Designing a minibinder against ribosomal protein bS6

Target, small ribosomal subunit protein bS6 from Heliobacterium modesticaldum: MREYEAVVLVRPNLEEEALQGVIDKFVNLVPQQGGEVVKVDKWGKRRLQYEVKKFKEAFYFLLNFKGEPAVAQELERVMKISDDIIRFLVVRKDEQ

Starting binder, 64 residues long: QPPDYGGVSPEEVREAFSILFLLLEMLKAGEISERMIRRYIERVRRELGEKLAERLREIAREAQ

Predicted complex (target, then binder):
């Protein structure tokens, strides 16, 4: 198993319930793929110094998880095609 | 005149800076590790080229 850190930026125009639904979708994907969620930090909305994909702000959350590389790959694949995700970064803790 | 980063559009440059600044704020707050910064800059290098990535490295070092 590998340990991963993820930063996920979510479009700002979501009500709290919808934002929680987005977070839950990706958090639940981890165990569905055989991984283990270590930590989820929900943070509020942040202003972006410059627009990213035409958004001047974003919600974000942090997701730490363990798993085989395929878990991270599937998480990245699903985030890449999601209209709710502005940007994401997934790093392996033992990688430079 | 805006800096030339090897044909990267001004919008792409601004977006790259915006994400770096956000990550540096998170790092300063203890929310992420320096690894996240390095990985982001490496992604910029692969997708947008060495010139922009090098500029981001300079900014990250200055923020130490």
């Amino acid at each position: 198993m590998r340990e991963y850190e993820a930063v996920v930026l979510v479009r700002p125009n979501l009500e709290e319930e919808a934002l929680q639904g987005v977070i839950d979708k990706f958090v639940n994907l981890v165990p569905q793929q055989g991984g283990e969620v270590v930590k989820v930090d929900k943070w509020g909305k942040r202003r972006l110094q410059y627009e990213v994909k035409k958004f001047k702000e974003a919600f974000y959350f942090l997701l730490n998880f363990k798993g085989e590389p395929a878990v991270a790959q599937e998480l990245e694949r699903v985030m890449k095609i999601s209209d709710d995700i502005i940007r994401f970064l997934v790093v392996r803790k033992d990688e430079q | 005149q805006p800096p030339d980063y090897g044909g990267v559009s001004p919008e792409e440059v601004r977006e790259a800076f915006s994400i770096l600044f956000l990550l540096l704020e998170m790092l300063k707050a203890g929310e992420i590790s320096e690894r996240m910064i390095r990985r982001y800059i490496e992604r910029v290098r692969r997708e947008l080229g060495e010139k922009l990535a090098e500029r981001l490295r300079e900014i990250a070092r200055e923020a130490q």

The site lies mostly on the target's strands, where Val7, Leu9, Trp43, Tyr60, Leu62, Leu89 and Val91 offer a largely nonpolar surface, accompanied by charged Glu5, Arg46 and Arg87. Target loops add Leu48, Gln49 and Tyr50, as well as the tail from Lys93 to Gln96. The binder covers this site with two helices and the loop between them.

All structures and effects on binding described here are computed estimates, and none has been tested by experiment. Each mutant is made from the reference, meaning the best design so far, and is compared with it.

What does R35N, in the binder's second helix, do to the starting design? It ranks about the same and is not kept. Arg35 lies against target Lys93 and Glu95 and hydrogen-bonds to their backbone, whereas Asn35 bonds to the backbone of Arg92 and Glu95. A neutral amide apparently serves this stretch of backbone as well as a long, charged side chain.

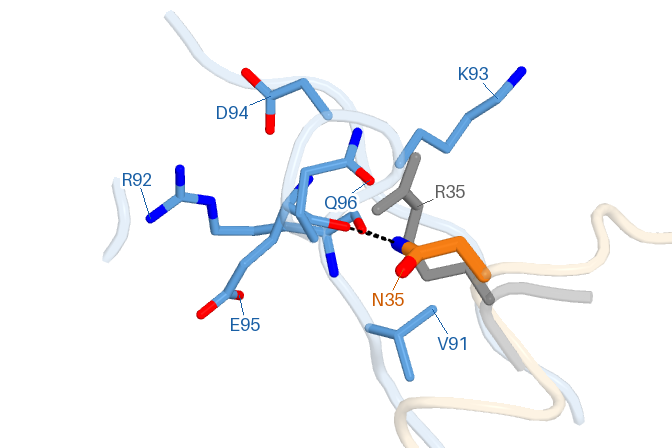
R35N beside target Arg92, Lys93 and Glu95, with the old side chain gray, the new one orange and target residues blue. In every panel, a dashed line is a polar contact in that particular model; the text counts only contacts that most of the models share.

How does E31A+R35N+M36F fare? It ranks slightly better and becomes the reference. In the binder's loop, Ala31 still touches target Trp43 but gives up the glutamate's salt bridge to Arg46 and hydrogen bond to Tyr60. Asn35 bonds to the backbone of target Arg92, and Phe36 covers much the same patch as the methionine, including target Val7, Leu89 and Val91. An aromatic ring plausibly suits that nonpolar surface, but the gain cannot be assigned to one substitution.

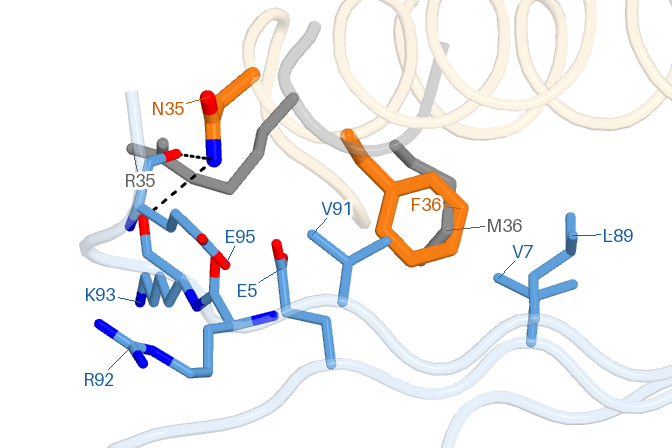
M36F and R35N with target Val7, Leu89, Val91 and Arg92.

What follows from Q1N+L22V? The ranking hardly moves, so the reference stands. Neither residue at the binder's first position has a lasting contact with the target. In the first helix, Leu22 touches target Leu9 and Tyr60, while Val22 touches Arg46 and Tyr60. Nearby binder residues gain contacts with target Leu9 and Leu48 and lose others with Tyr50.

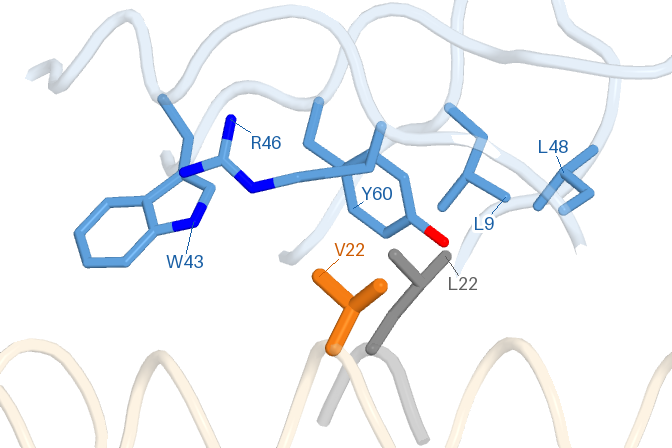
L22V among target Leu9, Arg46 and Tyr60.

Where does F21R+L22I rank? It comes out about level with the reference and is set aside. Arg21 keeps the phenylalanine's contact with target Gln49 and adds a hydrogen bond to it. Ile22 retains target Tyr60 but loses Leu9, and binder Met26 loses target Tyr60 and Leu62. A polar gain may be offsetting poorer packing.

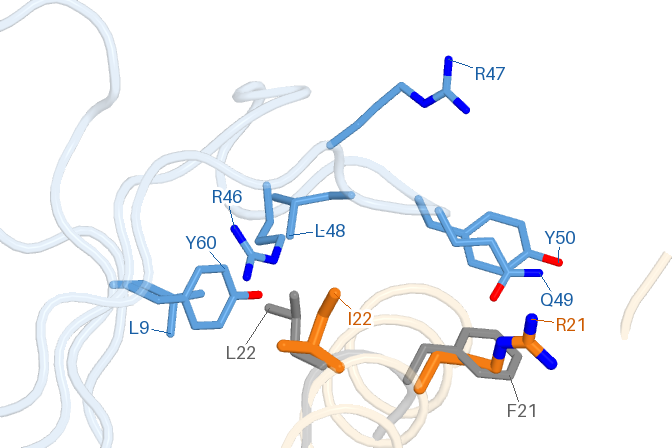
L22I and F21R near target Leu9, Gln49 and Tyr60.

And what of R14E+F21R, both in the first helix? This pair is expected to hurt slightly and is dropped. Glu14 rests against target Tyr50 as the arginine does, and Arg21 again bonds to target Gln49. Binder Glu15 loses its salt bridge to target Arg87, which may contribute to the decline, although other contacts form.

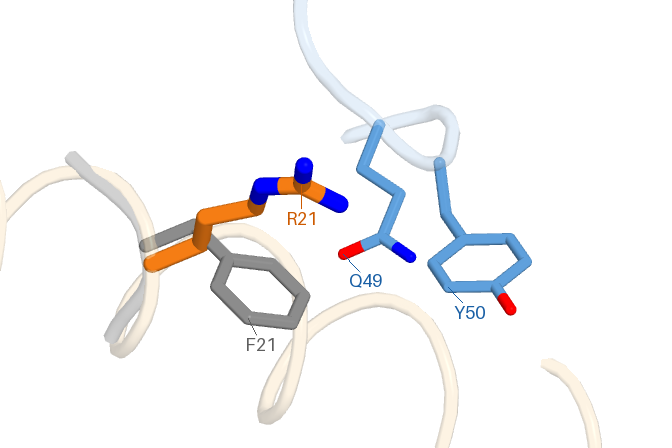
F21R beside target Gln49 and Tyr50.

What happens with the larger side chains of R14W+A31V? The mutant ranks worse. Trp14 preserves the contact with target Tyr50, and Val31 reaches target Leu62 as well as Trp43, but binder Met26 loses its own contact with that tryptophan. The branched valine may crowd the methionine, though its effect cannot be separated from that of Trp14.

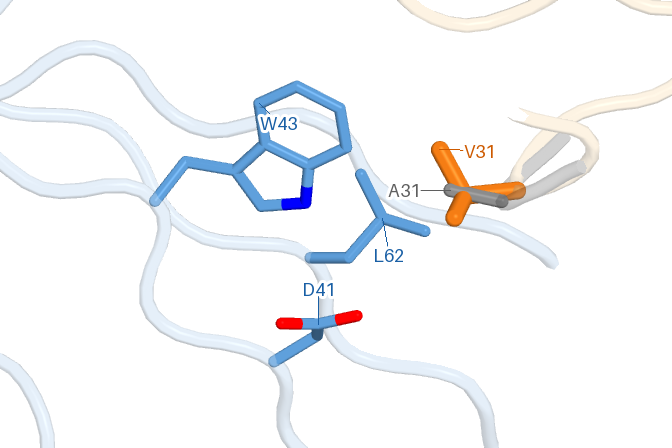
A31V with target Asp41, Trp43 and Leu62.

Does the charge reversal R14E matter on its own? It is predicted to make little difference, and the reference is unchanged. Either side chain lies against target Tyr50, which suggests that this contact relies on the carbon chain they share more than on the charge at its tip.

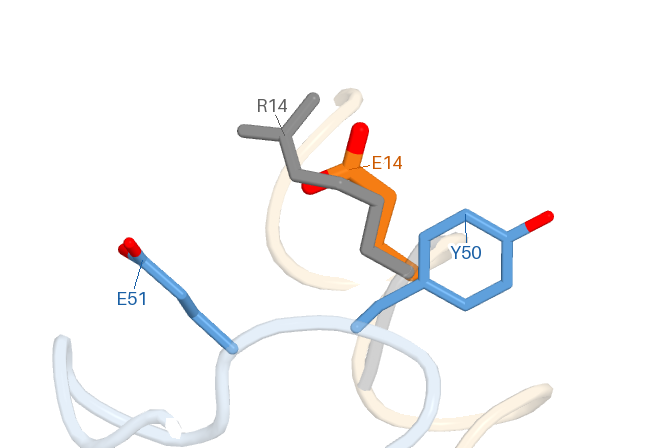
R14E next to target Tyr50 and Glu51.

How does F21H compare with the reference? The two rank about equally, so Phe21 stays. The smaller, more polar histidine only grazes target Gln49, while binder Arg38 picks up contacts with the target's tail. The phenyl ring's contact with Gln49 seems to be worth little.

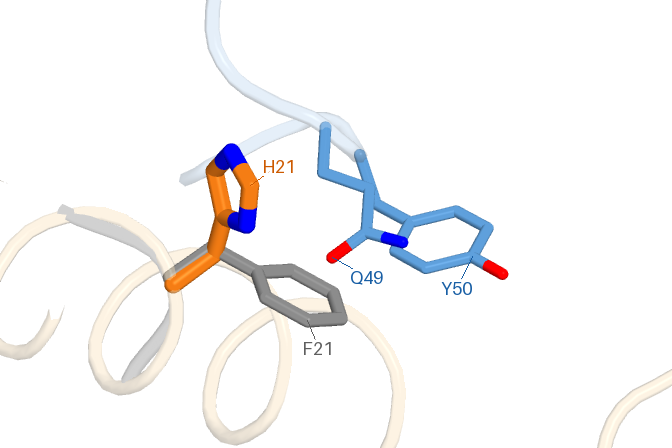
F21H beside target Gln49 and Tyr50.

What does L22V do alone? It is predicted to stabilize the complex, and this mutant becomes the reference. Val22 again trades target Leu9 for Arg46 while keeping Tyr60. Binder Ile19 takes up target Leu9, binder Ser18 moves from target Tyr50 to Leu48, and binder Glu25 hydrogen-bonds to target Trp43. The shorter side chain may let the helix settle more favorably against the strands. Similar changes accompany Q1N+L22V, however, and the contacts do not explain why that pair shows no gain.

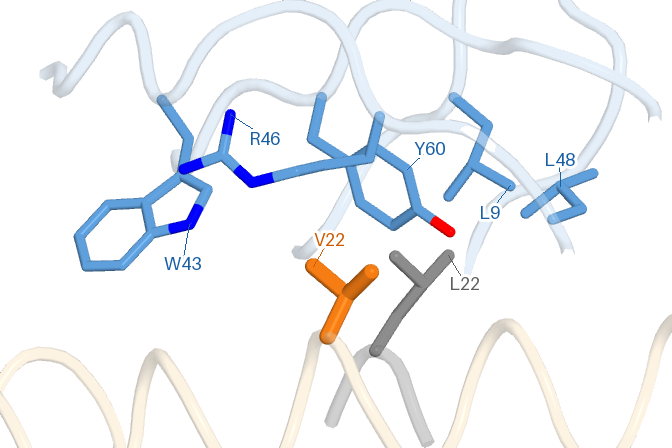
L22V with target Leu9, Trp43, Arg46, Leu48 and Tyr60.

With Val22 in place, what is the effect of F17L+F21E? The ranking is essentially unchanged, and neither substitution is kept. Leu17 gives up the phenylalanine's contact with target Tyr50, while Glu21 hydrogen-bonds to target Gln49 in place of a ring that only brushes Tyr50. Binder Glu11 now engages that tyrosine, perhaps making up for the missing rings.

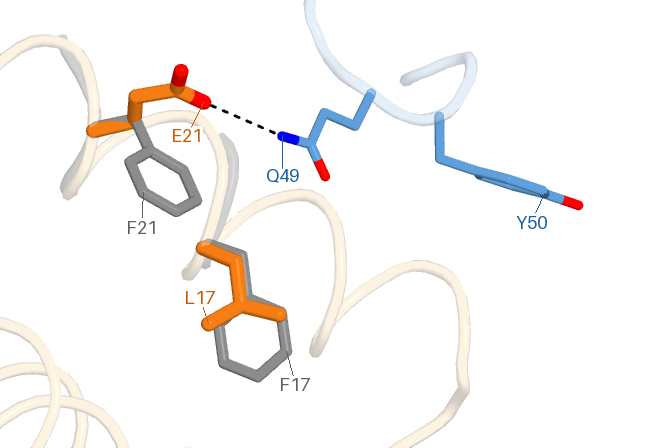
F21E and F17L near target Gln49 and Tyr50.

What comes of R43K, in the second helix? It is expected to hurt, so the arginine stays. Both side chains touch target Leu89, but the lysine puts its positive charge close to target Arg87, making repulsion a plausible cause. Binder Ser18 and Ile19 also lose their respective contacts with target Leu48 and Leu9. Keeping a charge does not guarantee keeping it in the same place.

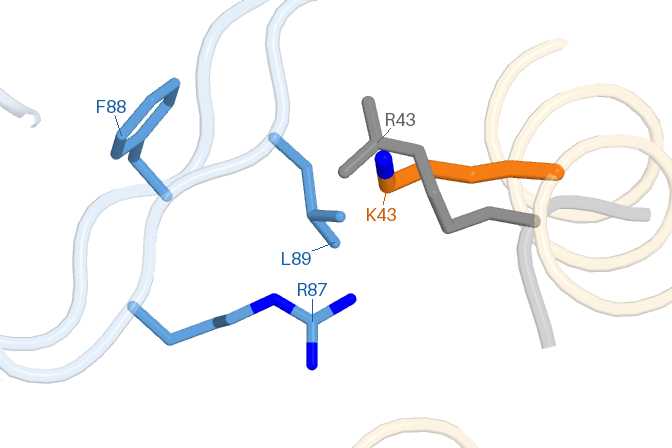
R43K with target Arg87, Phe88 and Leu89.

How does the complex respond to V22I+R39A? The pair is predicted to destabilize it. Ile22 touches target Leu9, Leu48 and Tyr60 but leaves Arg46, and Ala39 in the second helix still meets target Val91. The binder shifts on the target, and its Glu15 loses the salt bridge to target Arg87. Either the added bulk at 22 or the shortened side chain at 39 could be responsible.

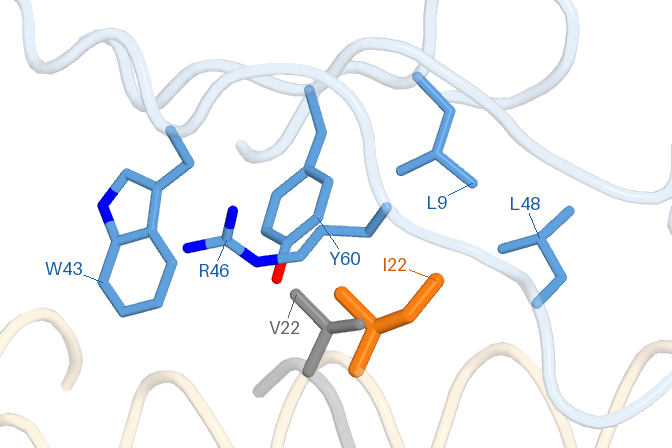
V22I among target Leu9, Arg46, Leu48 and Tyr60.

What is predicted for F17M, in the first helix? It neither helps nor hurts appreciably and is not adopted. Met17 has no persistent contact with the target, and binder Glu11 again engages target Tyr50 once the ring is gone. As with leucine at this position, the aromatic contact appears replaceable.

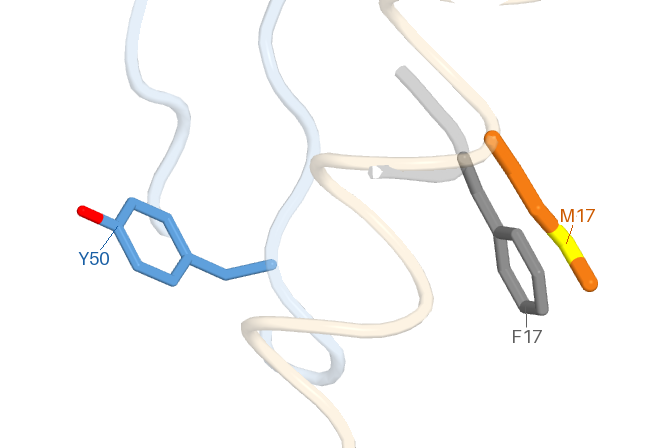
F17M beside target Tyr50.

How does I32Y, in the binder's loop, turn out? It ranks far worse. Ile32 makes only glancing contact with target Glu5, Val7 and Leu62, whereas the tyrosine sits against Leu62. Meanwhile binder Ser18 loses target Leu48 and Gln49, and binder Ile19 loses target Leu9. The large ring may fit the loop poorly and disturb the seating of the first helix, so a new local contact need not mean a better design.

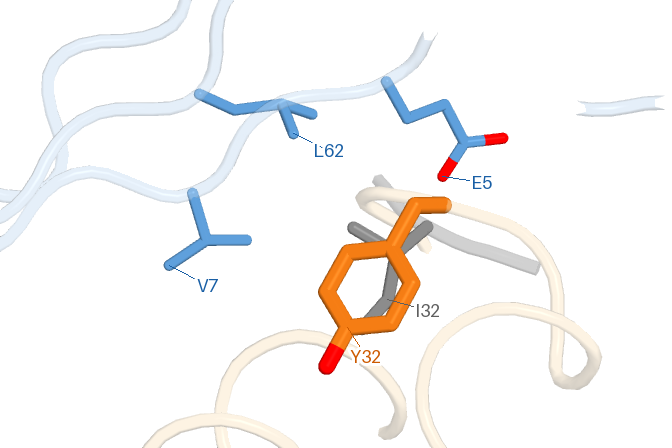
I32Y with target Glu5, Val7 and Leu62.

What does F21R do as a single substitution? It is expected to help, and the mutant becomes the reference. Phe21 scarcely reaches target Tyr50, while Arg21 lies against it, with no contacts changing elsewhere. Arginine's flat, positive end group can interact well with an aromatic ring, which may explain the gain. In the earlier pairs, which lack Val22, Arg21 meets target Gln49 instead, so its value seems to depend on its neighbors.

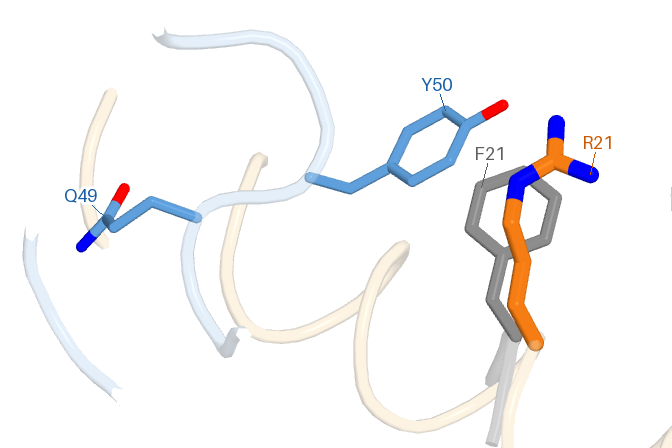
F21R with target Gln49 and Tyr50.

Where does R14E+F17L stand against this reference? It ranks slightly better, and both substitutions are carried forward. Arg14 here touches target Gln49 and Val52, and Glu14 keeps only Gln49. Neither Phe17 nor Leu17 is in regular contact with the target. These contacts do not account for the small gain.

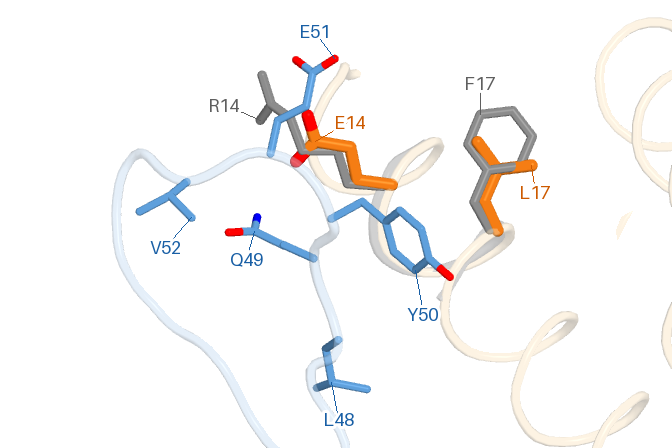
R14E and F17L near target Gln49, Tyr50 and Val52.

What results from P10E+E14R? The mutant ranks about the same, leaving the reference in place. Position 10, in the binder's first helix, has no lasting target contact as either proline or glutamate. The restored Arg14 touches target Tyr50 in place of Gln49, again suggesting that either charge is tolerated there.

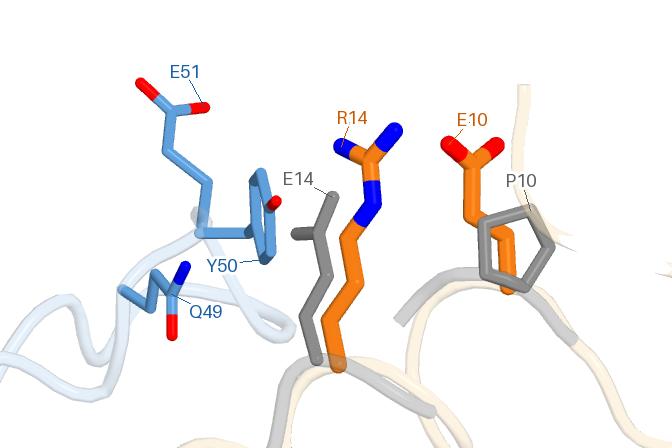
E14R and P10E near target Gln49, Tyr50 and Glu51.

How does R21L affect the design? It is predicted to destabilize the complex, so Arg21 remains. Leucine lies against target Tyr50, which the arginine only skims in this reference, so closer contact alone cannot be what the position needs. Binder Ser18 also loses its hydrogen bond to the backbone of target Leu48. That loss, or the removal of a charged group beside the target's loop, may be the cost.

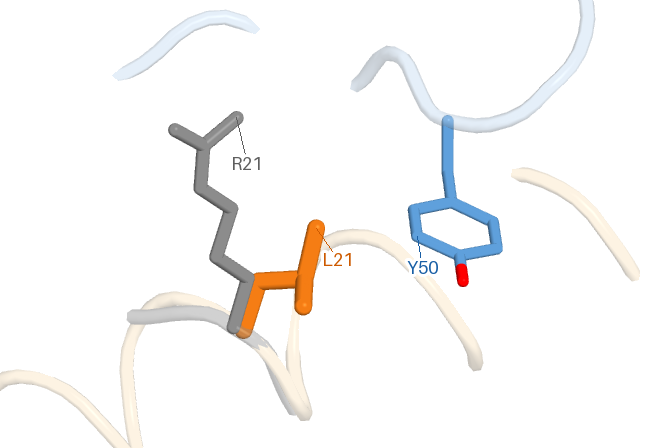
R21L beside target Tyr50.

The best design overall carries R14E+F17L+F21R+L22V+E31A+R35N+M36F. It ranks far better than the start, and its interface is predicted with confidence.

Its sequence is: QPPDYGGVSPEEVEEALSILRVLLEMLKAGAISENFIRRYIERVRRELGEKLAERLREIAREAQ

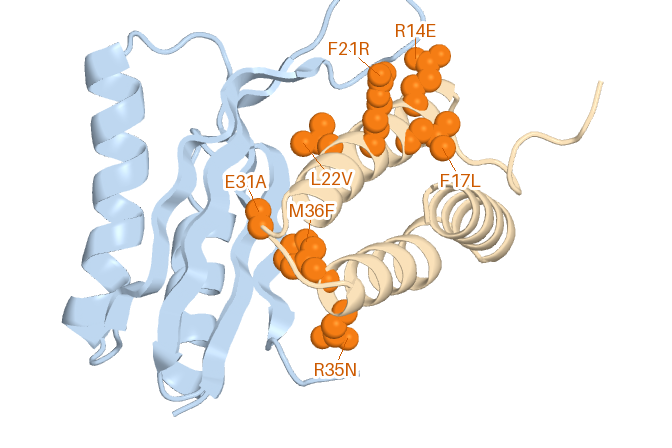
The whole final complex, with the target pale blue, the binder pale orange and side chains that differ from the start as orange spheres.

The predictions favor a binder that covers the target's strands with nonpolar side chains of fitting size. Binder Ile19, Leu23 and Met26 together cover target Val7, Leu9, Trp43, Tyr60 and Leu62, while binder Phe36 and Tyr40 cover the area around target Leu89. Polar contacts complete the interface: binder Glu15, Glu25 and Arg39 pair with target Arg87, Arg46 and Glu95, respectively, and binder Ser18, Asn35 and Arg43 hydrogen-bond to the target's backbone. Many of these positions are never varied, so their importance is inferred from the modeled contacts.

The clearest predicted preferences in the binder are a compact valine at 22 and, alongside it, an arginine at 21 near target Tyr50. Binder positions 14 and 17 are permissive. The predictions disfavor tyrosine at 32 most strongly, and also lysine at 43 and leucine at 21. R14W+A31V and V22I+R39A are disfavored as pairs, which makes alanine at 31 and arginine at 39 the better-supported choices.